# A nanobody against a DUF2922 protein

The target is a small DUF2922 domain-containing protein from Bacillales. Its binding site is largely hydrophobic, formed by a helix rich in alanine and valine together with neighbouring strands and loops.

Target sequence: MNKTLELVFITEEGKNASLTVDNPLEPVDPAAVQAAMQVVIDENLFISPSGALTGIKSARVVSRGVEAVELGV

Starting nanobody (VHH): QVQLQESGGGLVQAGGSLRLSCAASERSLSNYHVGWYRQAPGKEREFVATILVFGLIIYADSVKGRFTISRDNAKNTVYLQMNSLKPEDTAVYYCAAYDYLGDPGPYYWGQGTQVTVSS

Modelled complex:
């Protein structure tokens, strides 16, 4: 099961900017995610084409399942 | 409280590689945001790379594709692999850690390790 943690921020120009984490370490605790997003903002760790990050908008875990079909070759 | 010690710095020719280590005592780094910063003489400290507890890695544009940050929880160490080094990478490199779970706490800083890249 492949999971992606999507983190969406608000920029200086009022637009959205996102960062993603493939196969995030679990469990994904909402409070810890919010704290990590705030650190990214407060320390200016990422600057988007539309400016620095100024706020948190949303976070989600997107899950994608893959089941292999075994072939008799 | 976490105590951080950087190592692996030194003198290297342009195009060369170094691997920096940031080892911690007293506390596991697995619960910390860990980053590398650098400061050249007469300049402000600048961000280099960070690895957050969920595996989010962010690089400064100036080092993307050349530097790789990684974490080895068994050794309680975070590494910065620096390849294709340039004279512009010359600086004191600092490791920093921040606890992501509490009220805002202090950043814990190492003492720094000198990296000098000669032409």
């Amino acid at each position: 099961m492949n999971k992606t943690l999507e983190l969406v921020f608000i920029t200086e120009e009022g637009k959205n900017a996102s960062l993603t984490v493939d196969n995030p370490l679990e469990p994904v605790d909402p409070a810890a995610v919010q704290a990590a997003m705030q650190v990214v903002i407060d320390e200016n760790l990422f600057i988007s084409p539309s400016g620095a990050l100024t706020g948190i908008k949303s976070a989600r875990v997107v899950s994608r399942g893959v089941e292999a079909v075994e072939l008799g070759v | 409280q976490v105590q951080l010690q950087e190592s692996g710095g030194g003198l290297v020719q342009a195009g060369g590689s170094l691997r920096l280590s940031c080892a911690a005592s007293e506390r596991s780094l697995s619960n910390y945001h860990v980053g590398w910063y650098r400061q050249a003489p007469g300049k402000e400290r600048e961000f280099v790379a960070t690895i957050l507890v969920f595996g989010l890695i962010i690089y400064a544009d100036s080092v993307k594709g050349r530097f790789t940050i990684s974490r080895d929880n068994a050794k309680n160490t975070v590494y910065l692999q620096m390849n294709s080094l340039k004279p512009e990478d010359t600086a004191v490199y600092y490791c920093a850690a921040y606890d992501y779970l509490g009220d805002p706490g202090p950043y814990y800083w190492g003492q720094g390790t000198q990296v000098t890249v000669s032409s």

All structures and outcomes here are computed predictions, untested by experiment. Numbering runs sequentially along each chain and follows no antibody scheme. Each variant is made from the incumbent, the best binder so far.

At the start, the binder's CDR2 loop spans the site: Phe54 sits between helix and strands, Leu56 lies on a strand, and Ile58 meets the target's Val40 and Leu45. CDR1 and CDR3 line the helix.

## CDR2 and the target's strands

The L52P+L56N form of the binder is predicted to grip the target less tightly. In the incumbent, Leu52 grazes the target's Ala36 and Val40, while Leu56 rests on its Leu19 and Val21. The variant cannot be placed reliably, so explanations are inferences: proline may distort the loop, and polar asparagine may suit a greasy strand poorly.

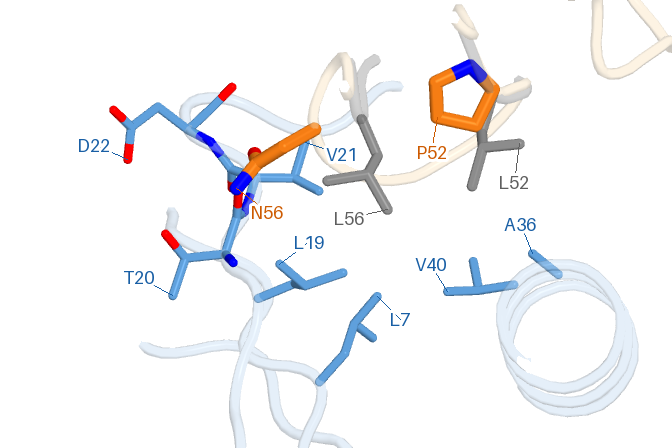
L52P+L56N laid onto the incumbent's pose near target Leu19, Val21 and Ala36, with old side chains gray, new ones orange and target residues blue. Only one of the repeated predictions is pictured each time, with dashes for its possible hydrogen bonds; a bond that most other predictions lack is treated as absent in the text.

L52I+G55W is flagged for a predicted loss of affinity. The binder's Gly55 only brushes the target's Val21, and no trustworthy complex emerges once it and Leu52 are replaced. Glycine allows backbone turns that other residues resist, so it can matter even with little contact.

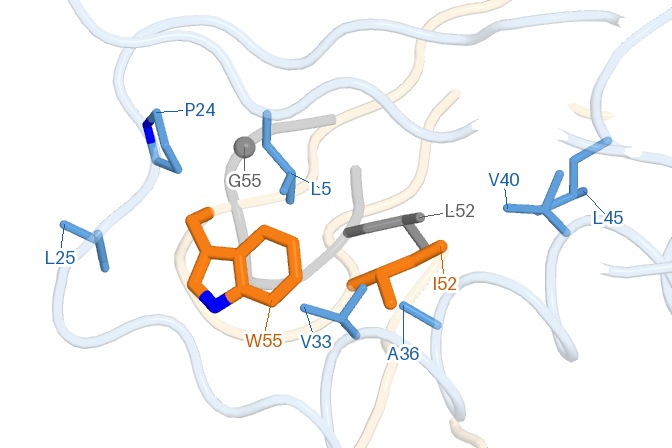
L52I+G55W near target Leu25, Ala36 and Val40.

The G55F+L56A variant is dropped, as it is expected to bind worse. Its position on the target is uncertain. Alanine removes most of the side chain that covers the target's Leu19 and Val21, and a ring next door apparently does not compensate.

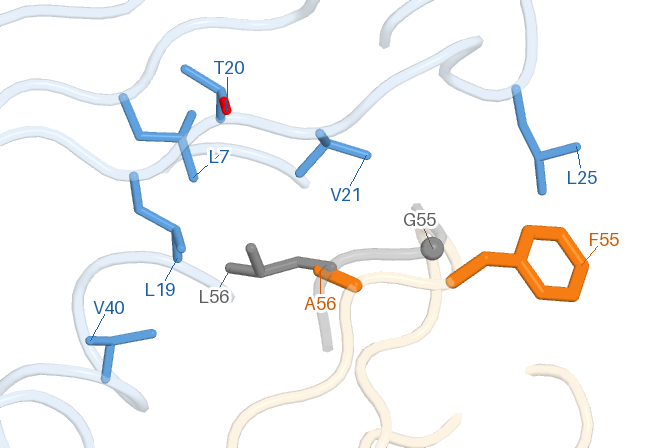
G55F+L56A near target Leu19, Val21 and Leu25.

## CDR3 at the end of the helix

Y98I+Y107F may leave binding about as strong as the incumbent's in the prediction, and it is not adopted. The binder's Ile98 only skims the target's Val39, against which tyrosine sits closely, while Phe107 keeps the contact with target Glu43 without a hydroxyl. The binder's Phe54 also trades target Ala32 for Leu7 and Val21, so small gains and losses may cancel.

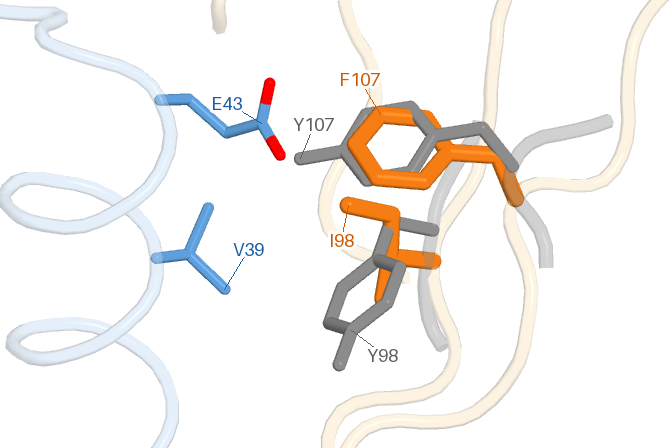
Y98I+Y107F beside target Val39 and Glu43.

## The CDR2 tip and its flanks

G55V+L56V, compared with the incumbent, is predicted to reduce affinity. No dependable binding mode is found. Valine branches close to the backbone, which could strain the turn at binder position 55 and shorten the reach from position 56 to the target's Leu19 and Val21.

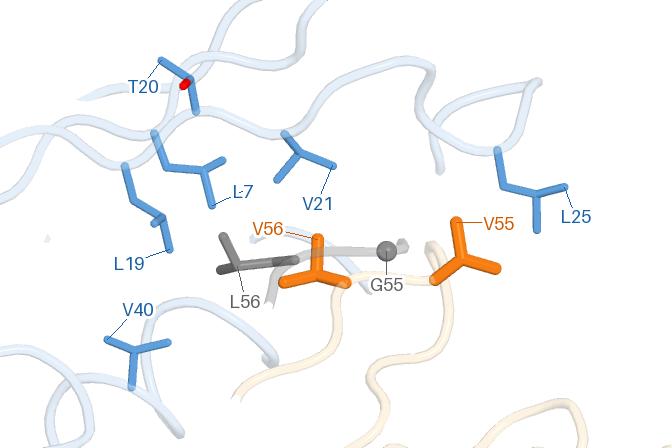
G55V+L56V near target Leu19, Thr20 and Val21.

The F54N+G55A form holds the target less tightly in the model. The incumbent's Phe54 nestles among target Leu5, Ala32 and Val33, and its backbone hydrogen-bonds to that of target Leu25. Asparagine could in principle keep that bond but offers little hydrophobic surface. Without a settled pose, its effect cannot be separated from losing the glycine.

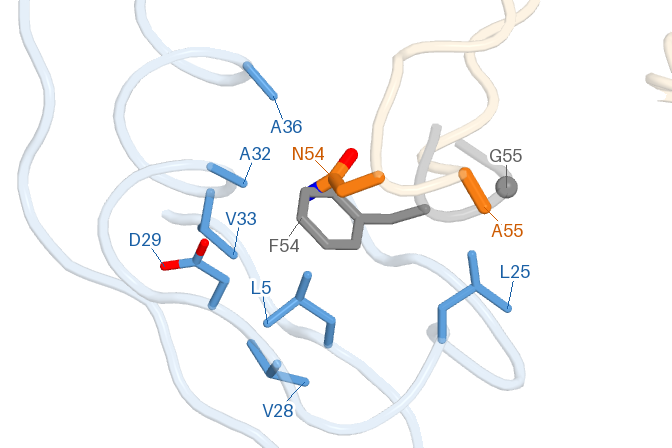
F54N+G55A near target Leu5, Leu25 and Val33.

T50R+I58R draws a flag for a computed drop in affinity. Both original residues touch the target's Leu45, and the isoleucine also meets its Val40. The variant's placement is unresolved, but two long, charged side chains are probably costly to bury here, even with target Glu43 nearby.

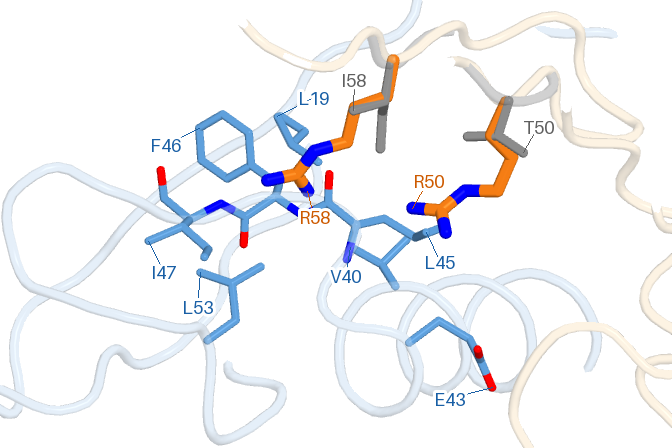
T50R+I58R laid onto the incumbent's pose near target Val40, Glu43 and Leu45.

The F54M+L56I variant is set aside, with weaker binding predicted. Both replacements are hydrophobic, yet no convincing arrangement replaces the original contacts with helix and strands. Shape may therefore matter: methionine lacks a flat ring, and isoleucine branches earlier than leucine.

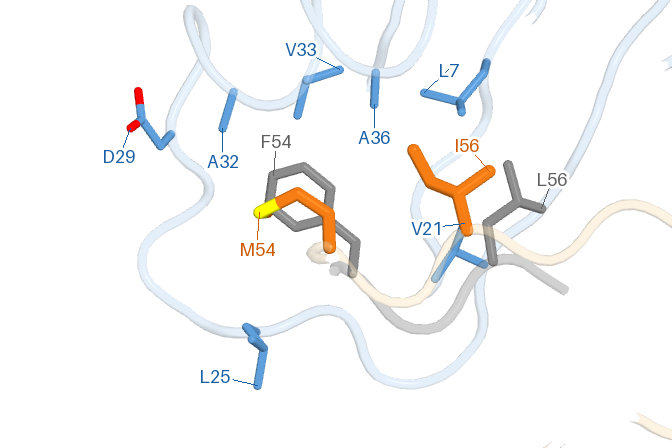
F54M+L56I near target Leu7, Val21 and Val33.

L52F+V53T may render the binder far more potent at binding, according to the prediction, and it becomes the incumbent. Where leucine hardly reaches the helix, Phe52 lies against the target's Ala36, Val39 and Val40. The binder's Thr53 stays peripheral, lightly touching target Leu25 and now Ala32.

Nearby, the binder's His33 leaves target Val39 for Ala32 and Ala35 and hydrogen-bonds to the Ala32 backbone, while binder Leu56 loses target Leu19. A ring filling an underused hydrophobic space is a plausible cause of the gain, although neither mutation is tested alone.

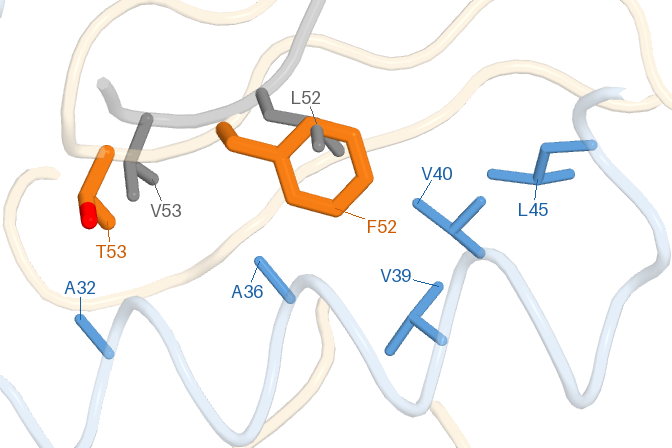
L52F+V53T beside target Ala32, Ala36, Val39 and Val40.

## CDR1 and CDR3 along the helix

V34L+Y107W is predicted to enhance affinity over the incumbent, and both mutations are carried forward. Binder position 34 has no steady target contact before or after. Trp107 settles on the target's Val39, whereas tyrosine lies on its Glu43, and that glutamate now accepts a hydrogen bond from the binder's framework Tyr37. Both target residues seem to gain well-matched partners, though the new leucine could also help from within the nanobody.

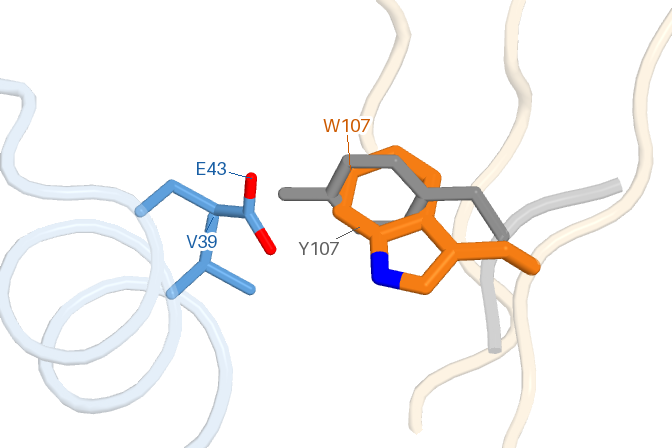
Y107W beside target Val39 and Glu43.

The Y98W+Y100A form is expected to grip far less tightly. Trp98 preserves the contact with target Val39, but Ala100 scarcely reaches target Ala31, Ala32 and Ala35, all covered by the incumbent's Tyr100. The binder's His33 and Phe54 lose helix contacts too. Alanines make a flat surface, which a broad ring probably covers much better than another methyl group.

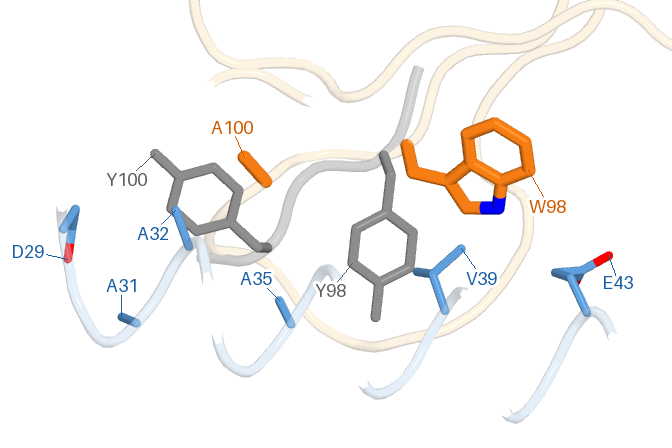
Y98W+Y100A along target Ala31, Ala32, Ala35 and Val39.

N31D+Y100P is flagged for lower predicted affinity. Binder position 31 makes no lasting contact in either form, and Pro100 keeps only Ala32 of those target alanines. The binder's His33 and Phe54 again shed helix contacts, and its Tyr37 loses the bond to target Glu43. This also fits a need for the ring, though the new charge may contribute.

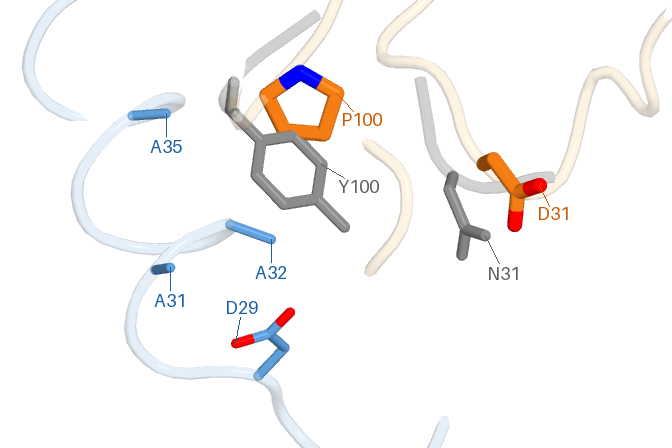
N31D+Y100P near target Asp29, Ala31, Ala32 and Ala35.

## Where CDR2 and its neighbours meet the target

The H33I+F52M variant is dropped for poorer modelled binding. Ile33 still touches the target's Ala35 and Ala36 but loses its Ala32, having no side-chain group to form histidine's hydrogen bond. Met52 retains target Ala36 while giving up Val39 and Val40. Either loss could account for the result.

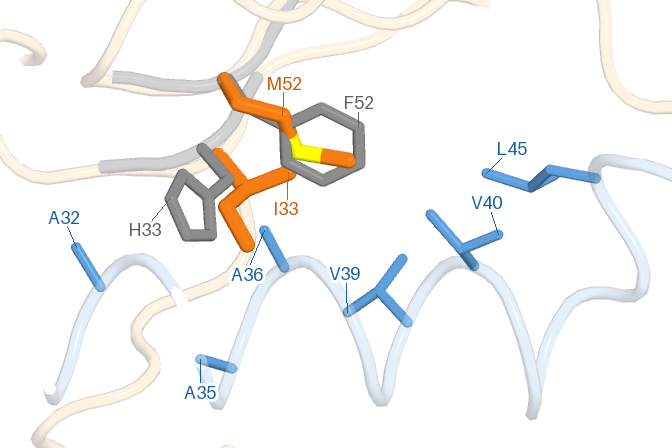
H33I+F52M beside target Ala32, Ala36, Val39 and Val40.

T53F+I58V is computed to make the binder less potent at binding than the incumbent. Phe53 makes fuller contact with the target's Leu25, and binder Leu56 gains target Leu7. However, the shorter Val58 keeps target Leu45 without reaching Val40, and binder His33 loses its hydrogen bond and its hold on target Ala32 and Ala35. The added contacts apparently do not repay those lost on the helix.

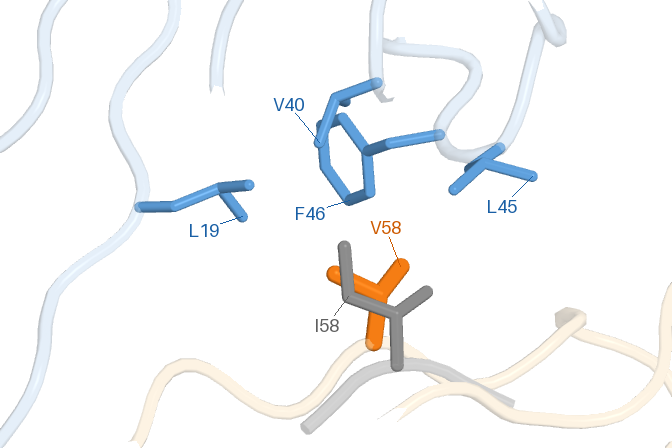
I58V near target Val40 and Leu45.

L56I+Y100V, compared with the incumbent, is predicted to reduce affinity sharply. The variant has no reliable pose. It alters two separate patches, where leucine meets target Leu19 and Val21 and where tyrosine covers the helix alanines, and the replacements may fit neither.

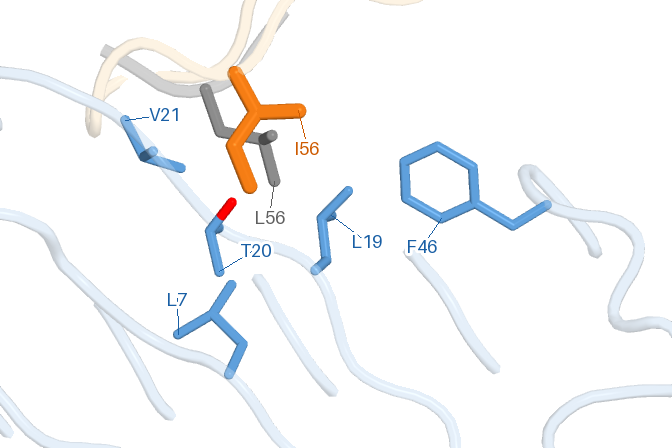
L56I near target Leu7, Leu19 and Val21.

The F54R+G55D form has a far weaker predicted grip. In the incumbent, Phe54 is surrounded by the target's Leu5, Leu7, Val21, Ala32, Val33 and Ala36. No credible complex is obtained, plausibly because the mutations bring charge into this nonpolar pocket and restrict the adjoining turn.

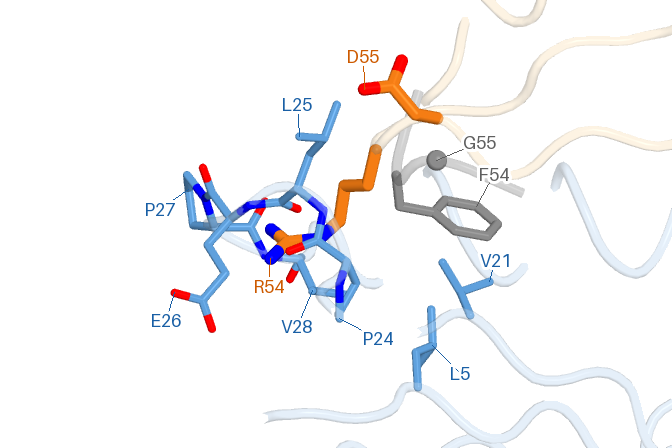
F54R+G55D laid onto the incumbent's pose near target Leu5, Val21 and Leu25.

F54Y+I58D is flagged for a large predicted loss of affinity. Its binding geometry is uncertain. Tyrosine would add a hydroxyl to the same pocket, and aspartate would replace isoleucine with a charge against target Val40 and Leu45. Either could be costly, so tyrosine alone cannot be judged.

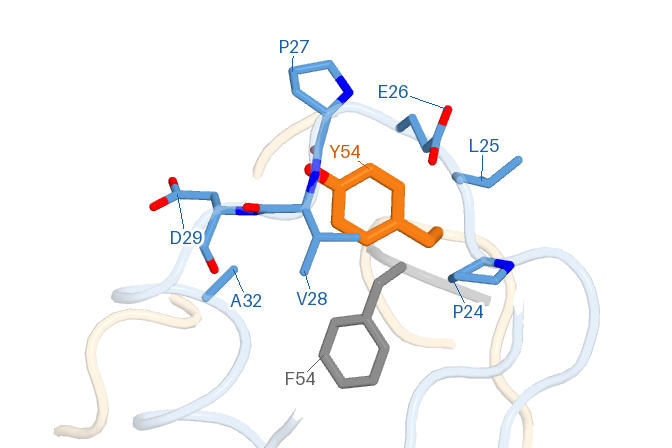
F54Y laid onto the incumbent's pose near target Leu25, Val28 and Ala32.

The F54L+L56F variant is rejected, with far worse binding expected. Leu54 keeps the backbone bond to target Leu25 and touches its Ala32 and Val33, but loses the rest of the pocket. Phe56 retains target Val21 and picks up Leu7 and Ala36 while leaving Leu19. Although binder His33 gains a hydrogen bond to the target's Ala36 backbone, the ring and the leucine do not appear interchangeable.

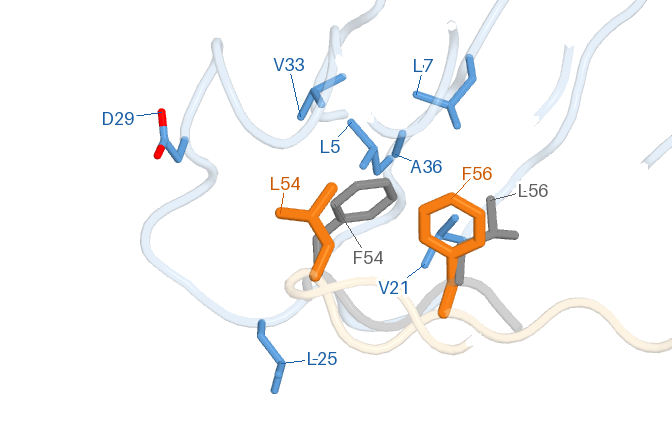
F54L+L56F among target Leu5, Leu7, Val21, Val33 and Ala36.

F52I+Y100R may leave the binder far less potent at binding than the incumbent, as modelled. No firm pose is available to explain this. The mutations remove two rings that together cover the target helix from Ala31 to Val40, and a compact isoleucine and a flexible, charged arginine are probably poor substitutes.

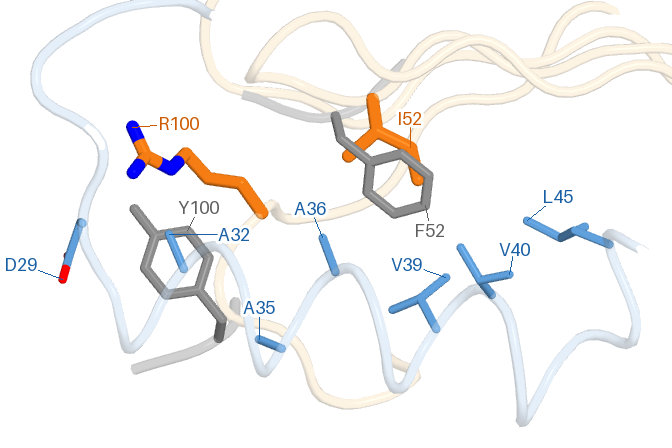
F52I+Y100R near target Ala32, Ala35, Ala36 and Val39.

## The whole interface

The best design overall carries V34L+L52F+V53T+Y107W. It is predicted to bind far better than the starting nanobody, and its interface is modelled with confidence.

Final sequence: QVQLQESGGGLVQAGGSLRLSCAASERSLSNYHLGWYRQAPGKEREFVATIFTFGLIIYADSVKGRFTISRDNAKNTVYLQMNSLKPEDTAVYYCAAYDYLGDPGPWYWGQGTQVTVSS

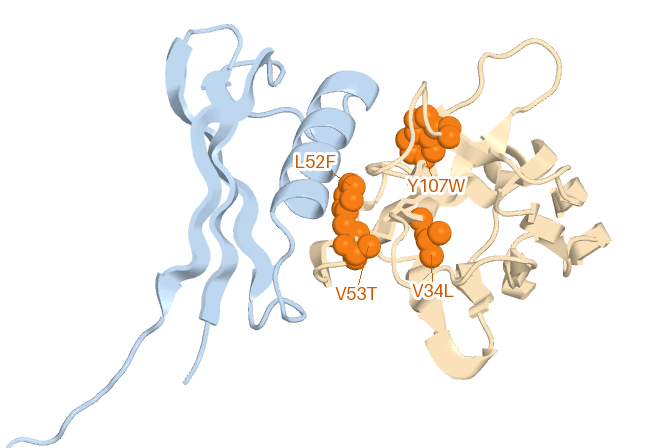
The final complex, with the target pale blue, the binder pale orange and side chains that differ from the start as orange spheres.

The predictions favor a binder that covers this hydrophobic site with closely fitted side chains. In CDR2, that means Phe54 in the pocket between helix and strands, Phe52 on the helix, Leu56 on the target's Leu19 and Val21, and Ile58 across its Val40 and Leu45. The binder's Gly55 seems worth keeping, although it is only ever changed alongside another residue.

Along the helix, they favor broad aromatic rings, with the binder's Tyr100 over the alanines and its Tyr98 and Trp107 at target Val39. Positions 98 and 107 appear more tolerant of change. Polar groups fit where they have partners, as binder His33 does in the target's Ala32 backbone and binder Tyr37 in its Glu43.

The predictions disfavor charge on the hydrophobic face of CDR2, loss of the rings at binder positions 52, 54 and 100, and even conservative reshaping of Leu56. Because every variant pairs two mutations, these preferences for individual positions remain inferences.